Mutations in a minibinder against an Alteromonadaceae outer membrane protein

Target, an outer membrane protein from Alteromonadaceae: MKKSLLGCALLAAAAVAPVQADTLLGAYVGAQAWNMGVDGGFSNNESVTNFSFDDQTNGSFYVALEHPVPLIPNIKINRTMLDTNGVTTLTSTFEFNDEVYSADTNLTTDIEMTGTDFILYYEILDNDLVSIDVGINGKYIDGTIMVSETSGNRMVSEDFSGVIPMGYAKAEVGLPFTGLGLYAEGSFLALGDSTVSDFQAAITYSFVETLALDMTLQAGYRSMKVELDDLDDLYTNLDFKGVFVGLEFDF

Starting minibinder, 67 residues: GLMMLKVKMLIEVLESIRKELKELRKEDLSGQDKRIVKDALEMVEIALELAYAAKEYVEIRNRIFNQ

The predicted pose of the binder on its target:
């Protein structure tokens, strides 16, 4: 027997929800391959040092459960890998993990990071052509930054994690009789000296449509900007951006 | 009914993906590929938890409302 917080909420909803023939439970799952570039940098002081990062293809996975119960929001969970690496020649002093590096030092940087989005949302418009969702997102960022001298043995790393509360919205438009659609989806926060945004837009094509399963291809662009001011002694100004392709199963 | 068919299909697809990911994990993967498979498997497990919860919802709804 599965007893999770989500399972308990769904069981409670089943007990109180009115029976309606046209009120159905929906779900979708999907994955994306994101050819991600990274601009910007990080440091342990307010003077953020920019680094050179290589493009890297990263994956994301998501699942959503939509239900007919009024007043209880829908849930979406998305996890994105944000890994990158590069080699940079410093142009100024850089401080990280109690080490100070001088200008003209060659550093190898490896970032292993994930973002996990916990999204609660309502469908505020849903007709044959347009769908609009609004809600909130708790973005959990977790990772490790590793820095090493290319010509030495000095290697340091720093772990970090944080939860960023954000607003969430998605808009979707279908093109009748074509199987084509468009969507834009994003989360946003501007609070104090820190800002975070995460936007994507895509063209979609439904190539399998049955009573129990739709399969949809998507191609689009995603931009995530993370400007952190003293989160676990980490200062960042990072812009993750690039094209993606994806596949979604809709039940 | 149709809702139970949808939930069963969701579970079957997710379980098939989980099986393939577990087989792929047995291969001699690079460090990056290991991370991808690990993260994918964790997300599939989360999706299965949601799918099983949805199945219980449909079962309870059907018992209560004679569906």
């Amino acid at each position: 027997m599965k007893k999770s917080l989500l399972g308990c909420a769904l069981l409670a909803a089943a007990a109180v929800a009115p029976v309606q023939a046209d009120t159905l439970l929906g779900a979708y799952v999907g994955a994306q391959a994101w050819n991600m570039g990274v601009d910007g940098g990080f440091s342990n002081n307010e003077s953020v040092t920019n680094f050179s990062f290589d493009d890297q293809t990263n994956g994301s996975f998501y699942v959503a459960l939509e239900h007919p119960v009024p007043l209880i929001p829908n849930i979406k969970i998305n996890r994105t890998m944000l890994d990158t690496n590069g080699v940079t020649t410093l142009t100024s002093t850089f401080e990280f993990n109690d080490e100070v590096y001088s200008a003209d030092t060659n550093l190898t940087t490896d970032i292993e990071m994930t973002g996990t989005d916990f999204i609660l949302y309502y469908e505020i418009l849903d007709n044959d052509l347009v769908s609009i969702d609004v809600g909130i997102n708790g973005k959990y960022i977790d990772g490790t930054i590793m820095v090493s001298e290319t010509s030495g043995n000095r290697m340091v790393s720093e772990d970090f994690s944080g939860v960023i509360p954000m607003g969430y919205a998605k808009a979707e438009v279908g093109l009748p009789f074509t199987g084509l659609g468009l969507y834009a989806e994003g989360s946003f926060l501007a609070l104090g000296d820190s800002t975070v945004s995460d936007f994507q837009a895509a063209i979609t094509y439904s190539f399998v449509e049955t009573l129990a399963l739709d399969m949809t291809l998507q191609a689009g662009y995603r931009s995530m900007k993370v400007e952190l001011d003293d989160l676990d002694d980490l200062y960042t100004n990072l812009d993750f951006k690039g094209v993606f392709v994806g596949l979604e199963f809709d039940f | 009914g149709l809702m139970m068919l949808k939930v069963k299909m969701l579970i079957e697809v997710l379980e098939s993906i989980r099986k393939e990911l577990k087989e792929l994990r047995k291969e001699d993967l690079s460090g990056q590929d290991k991370r991808i498979v690990k993260d994918a498997l964790e997300m599939v497990e989360i999706a299965l938890e949601l799918a099983y919860a949805a199945k219980e919802y449909v079962e309870i709804r059907n018992r209560i409302f004679n569906q």

The site was largely hydrophobic, and the binder met it with two helices. Helix 1 lay against the target's loop residues Leu24, Leu25 and Leu211 to Leu213, and strand residues Val29, Phe249 and Phe251. Helix 2 ran from a charged patch on the target (Arg79, Asp83 and Glu112, around Met81), across Phe61, Val63 and Ile77, to a helix near the target's N-terminus. All structures and binding outcomes described here were computed, and none was measured.

Trial 1. The predicted affinity of the Leu50Tyr variant, set against the starting design, came out behind. Leu50, in helix 2, had rested against the target's Leu6 and Val63. The variant could not be placed reliably, so a poor fit of the larger phenolic side chain was only an inference. The starting design remained the incumbent, the best so far and the basis for the next mutation.

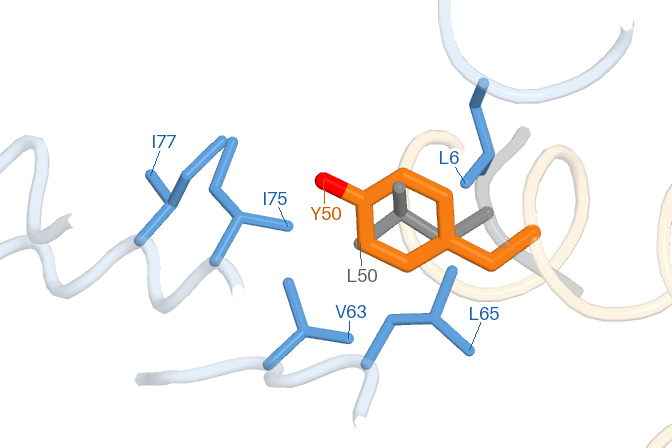
Leu50Tyr, with the old side chain in gray, the new one in orange, and target Leu6, Val63, Leu65, Ile75 and Ile77 in blue. In every panel, a dashed line is a polar contact in that particular model; a bond that most other predictions lack is treated as absent in the text.

Trial 2. Versus the incumbent, the Tyr52Lys variant was predicted to be the weaker binder, and it was dropped. Neither side chain made lasting contact with the target from this helix 2 position, so the contacts did not explain the loss.

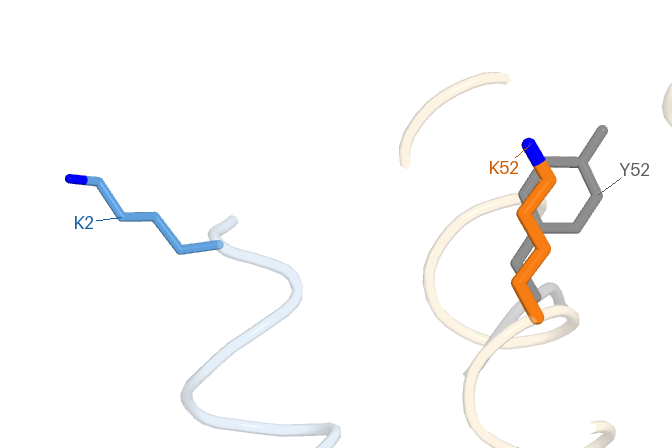
Tyr52Lys, shown with target Lys2.

Trial 3. In this binder, Glu49Asp did not appreciably alter predicted binding. Glu49, in helix 2, had only grazed the target's Lys2, and the shorter aspartate had no regular partner. That fringe contact apparently mattered little, and the incumbent stood.

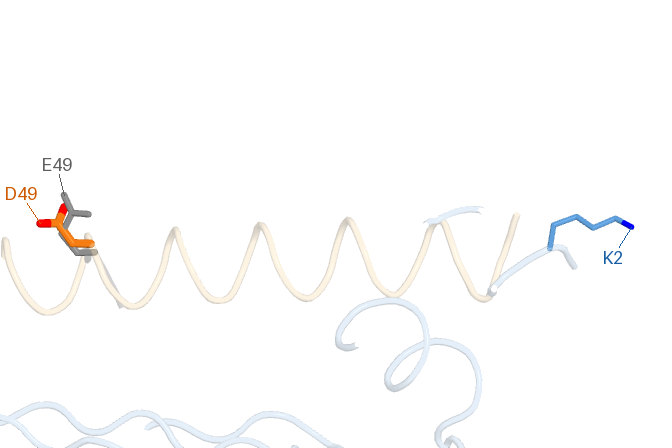
Glu49Asp, shown with target Lys2.

Trial 4. With Leu2Ala, the computed affinity of the binder for the target fell. Leu2, at the start of helix 1, had leaned on the target's Leu211. The variant's placement was uncertain, but a methyl group was plausibly too short to preserve that hydrophobic contact. Leucine stayed.

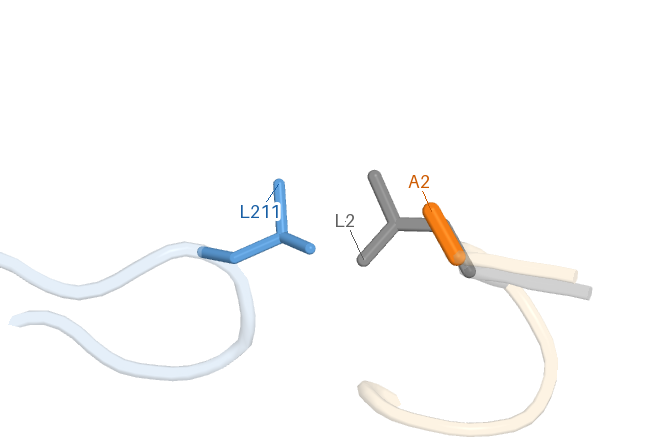
Leu2Ala, shown with target Leu211.

Trial 5. The modelled affinity of the Leu2Gly variant came out behind the incumbent's, and the mutation was discarded. No dependable bound arrangement emerged. Glycine removed the side chain that had met the target's Leu211, and its flexibility may also have loosened the end of the helix.

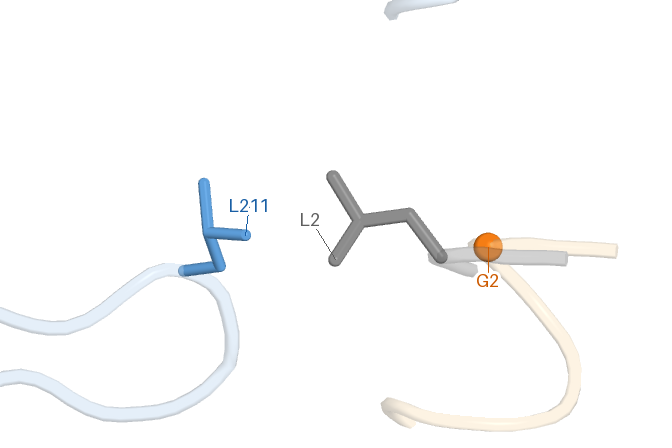
Leu2Gly, shown with target Leu211.

Trial 6. The Tyr57Arg variant was expected to bind more weakly than the incumbent. Tyr57, late in helix 2, had lain against Leu10, Ala13 and Ala14 of the target's helix and its loop residue Leu25. Arginine's contacts could not be established, but its charge probably suited this nonpolar surface less than an aromatic ring did. Tyrosine was retained.

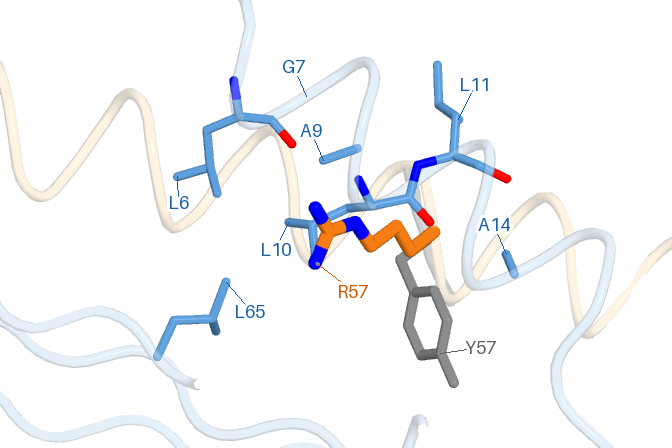
Tyr57Arg laid onto the incumbent's pose, with target residues including Leu10, Leu11 and Ala14.

Trial 7. Met3Val reduced predicted binding and was not kept. From helix 1, Met3 had reached the target's Leu24 and Leu25, whereas the shorter, branched valine merely brushed Leu24. A salt bridge appeared elsewhere, between binder Asp39 and target Arg79, but seemingly did not repay the lost hydrophobic contact.

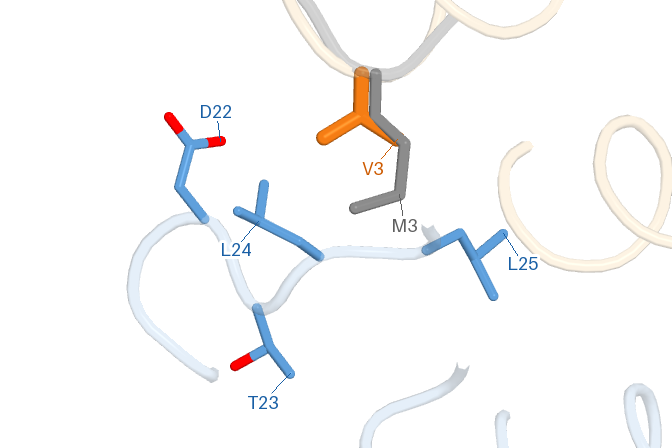
Met3Val, shown with target Asp22, Thr23, Leu24 and Leu25.

Trial 8. With Leu2Gln, the predicted affinity fell, leaving the incumbent in place. Glutamine only skimmed the target's Leu24 and Leu211, where leucine had sat firmly against Leu211. Binder Met9 also lost contact with target Leu213, and binder Tyr57 with target Leu25. Together with alanine and glycine, this suggested that position 2 needed both bulk and hydrophobicity.

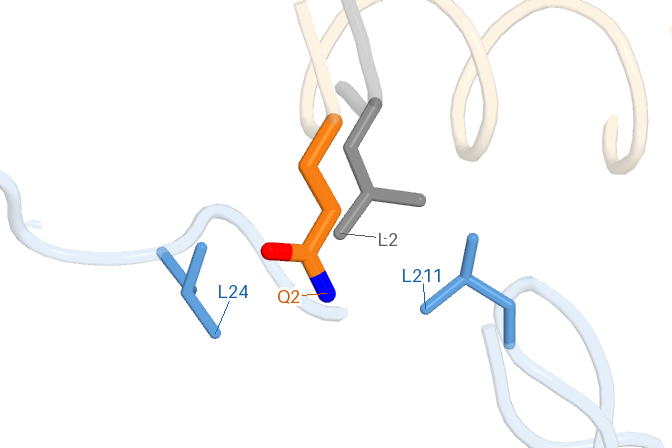
Leu2Gln, shown with target Leu24 and Leu211.

Trial 9. Set against the incumbent, the Met9Phe variant came out behind in computed affinity. Met9, in helix 1, had fitted against the target's Ala212, Leu213 and Phe251. A rigid ring may have been unable to follow that surface as the flexible methionine did, although the variant's position was too uncertain to tell. Methionine stayed.

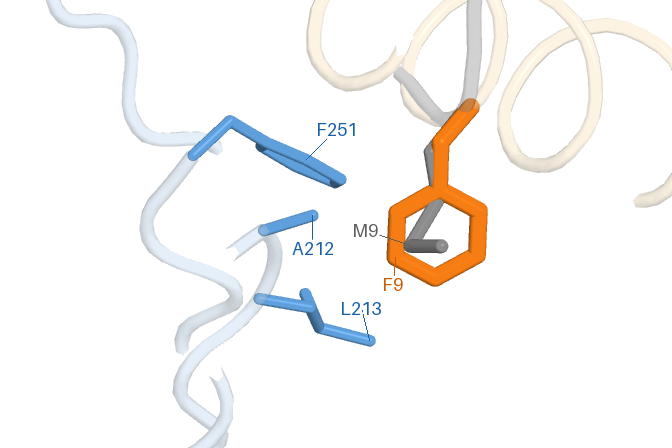
Met9Phe laid onto the incumbent's pose, with target Ala212, Leu213 and Phe251.

Trial 10. Versus the incumbent, the Leu50Lys variant was predicted to be by far the weaker binder, and it was rejected. No reliable complex showed what replaced leucine's contacts with the target's Leu6 and Val63. As tyrosine had also lost, the position seemed to prefer a medium-sized nonpolar side chain, with a charge especially costly.

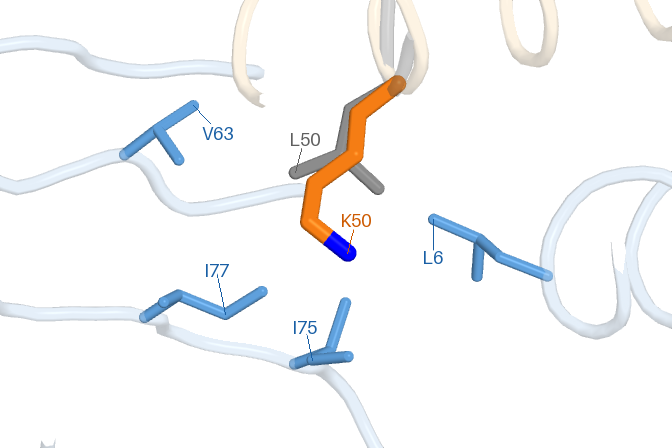
Leu50Lys laid onto the incumbent's pose, with target Leu6, Val63, Ile75 and Ile77.

Trial 11. In this binder, Gln32His greatly boosted predicted binding, and the variant became the incumbent. Gln32, early in helix 2, had made only glancing contact with the target's Gln56, Asn58, Met81 and Asp83. Histidine settled against Gln56 and Asp83 and formed hydrogen bonds to both, as well as to the backbone of target Thr57. Its compact ring, able to donate and accept hydrogen bonds, probably anchored this end of the helix better than a mobile amide. Farther along, binder Ala53 gained contact with target Leu10, while binder Ile60 parted from target Ala14.

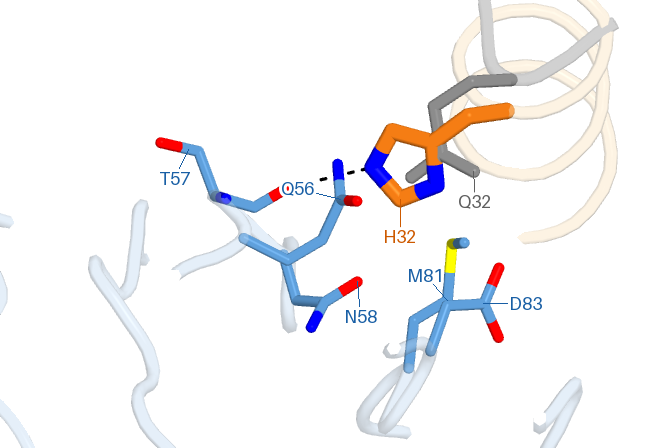
Gln32His, shown with target Gln56, Thr57, Asn58, Met81 and Asp83.

Trial 12. With Arg35Met, the computed affinity fell far below that of the His32 incumbent. Arg35, in helix 2, had lain along the target's Met81 and Glu112 and formed a salt bridge with Asp83. Methionine kept only the Met81 contact, and a new hydrogen bond from binder Arg61 to the backbone of target Gln20 did not compensate. The acidic patch appeared to need a positive partner, and arginine stayed.

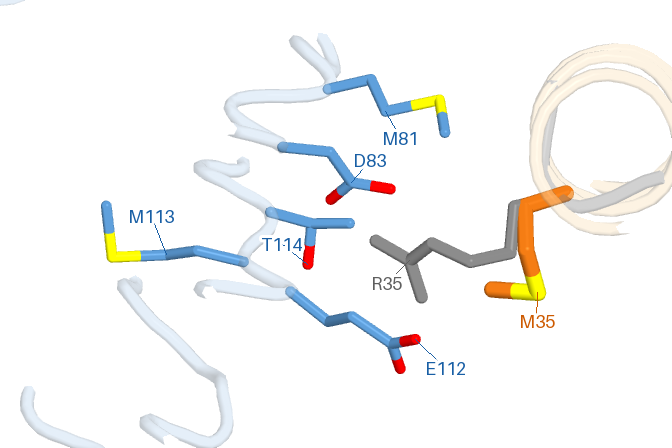
Arg35Met, shown with target residues including Met81, Asp83 and Glu112.

Trial 13. The predicted affinity of the Ala47Met variant came out behind the incumbent's. Ala47, midway along helix 2, had touched the target's Val63. Methionine added target Val29 and Tyr62, but binder Ala53 lost its contact with target Leu10. The extra bulk may have shifted a helix that already sat close to the surface, and alanine was retained.

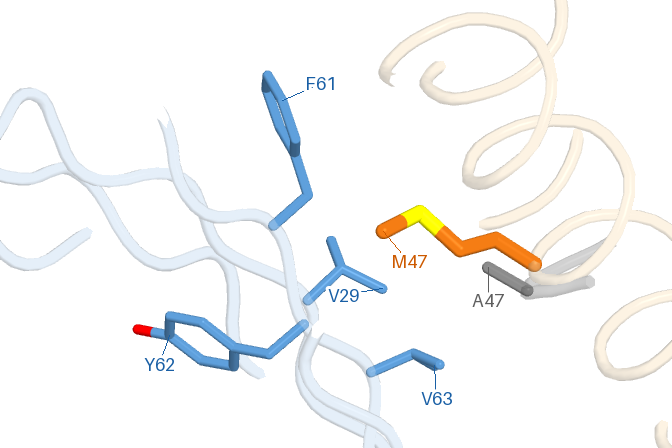
Ala47Met, shown with target Val29, Phe61, Tyr62 and Val63.

Trial 14. Versus the incumbent, the Leu10Met variant was predicted to be the stronger binder, and Met10 was carried forward with His32. The binder's Leu10, in helix 1, had contacted target Phe251. Methionine kept that partner and also reached target Ala27, probably because its unbranched chain extended farther. Binder Asp39 also came to rest against target Phe61.

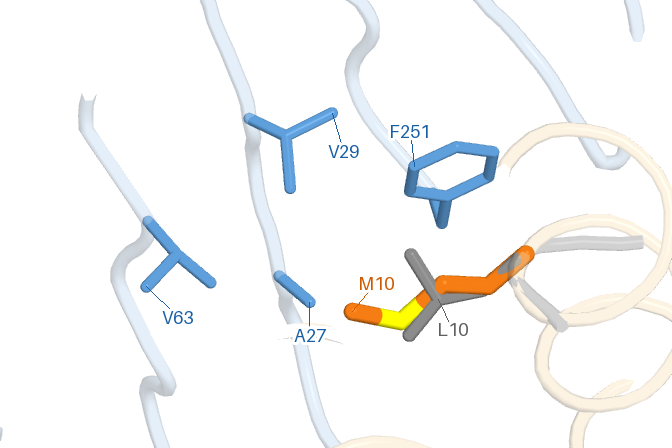
Leu10Met, shown with target Ala27, Val29, Val63 and Phe251.

Trial 15. Asp39Asn boosted modelled binding and joined His32 and Met10 in the incumbent. Asp39, in helix 2, had lain against the target's Phe61 and Arg79. Asparagine kept both, added target Met81 and formed a hydrogen bond to Arg79. Binder Arg35 meanwhile exchanged its Met81 contact for a salt bridge with target Glu112. A neutral amide was plausibly easier to bury beside nonpolar residues, and may have left Arg35 freer to engage the target's acids.

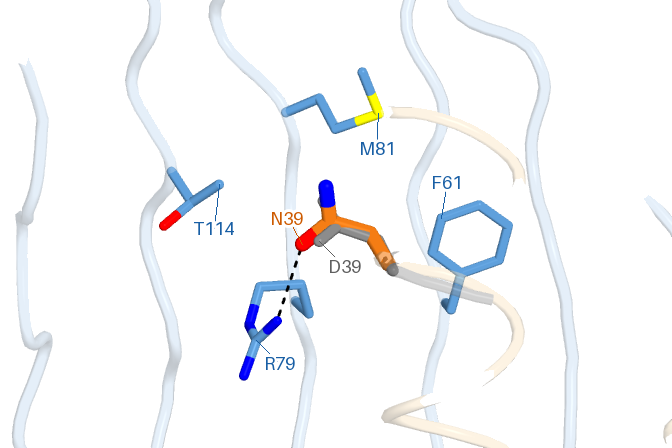
Asp39Asn, shown with target Phe61, Arg79, Met81 and Thr114.

Trial 16. With Met10Ile, the predicted affinity for the target fell, and the incumbent stood. Isoleucine held the target's Phe251 but lost Ala27, and a new contact between binder Met3 and target Thr23 did not make up the difference. Leucine had missed Ala27 too, which supported reach as the reason for methionine's advantage.

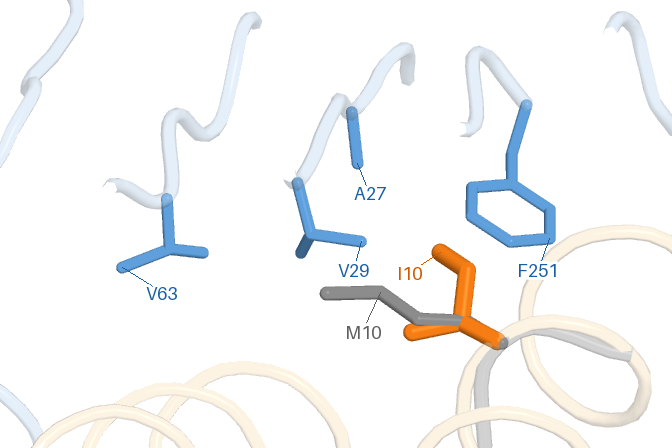
Met10Ile, shown with target Ala27, Val29, Val63 and Phe251.

The best design overall was Leu10Met/Gln32His/Asp39Asn. It was predicted to bind far better than the starting design, and its interface was modelled with confidence.

Final sequence: GLMMLKVKMMIEVLESIRKELKELRKEDLSGHDKRIVKNALEMVEIALELAYAAKEYVEIRNRIFNQ

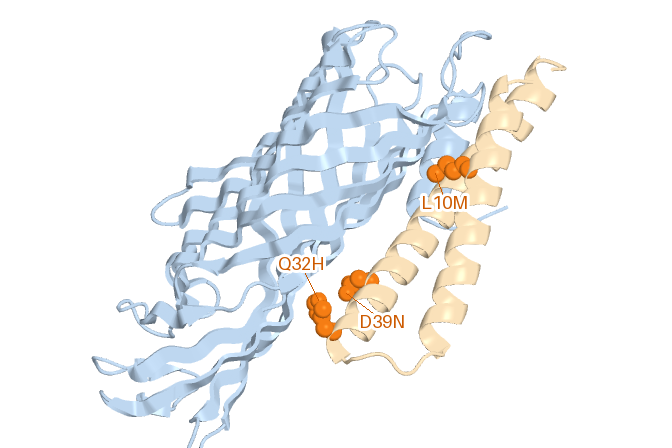
The whole final complex, with the target in pale blue, the binder in pale orange and the side chains of Leu10Met/Gln32His/Asp39Asn as orange spheres.

The predictions favored a long hydrophobic face ending in a well-matched polar cluster. On helix 1, they preferred a bulky nonpolar Leu2 against the target's Leu211, and long, flexible methionines at position 3 (for target Leu24 and Leu25), position 9 (for Ala212, Leu213 and Phe251) and position 10 (for Ala27 and Phe251). On helix 2, they preferred a small Ala47 and an aliphatic Leu50 over target Val63, and an aromatic Tyr57 against the target's helix.

At the polar end, they favored His32 for hydrogen bonds to the target's Gln56, Thr57 and Asp83, a positive Arg35 for its Asp83 and Glu112, and a neutral Asn39 beside its Phe61 and Arg79. The binder's Glu42 also paired with target Arg79, and its Val13 and Met43 covered aromatic residues of the target, but these positions were not varied.

The predictions disfavored placing charge against the hydrophobic surface, removing the charge at position 35, shrinking Leu2 or making it polar, exchanging the tested methionines for branched or aromatic residues, and adding bulk at positions 47 and 50.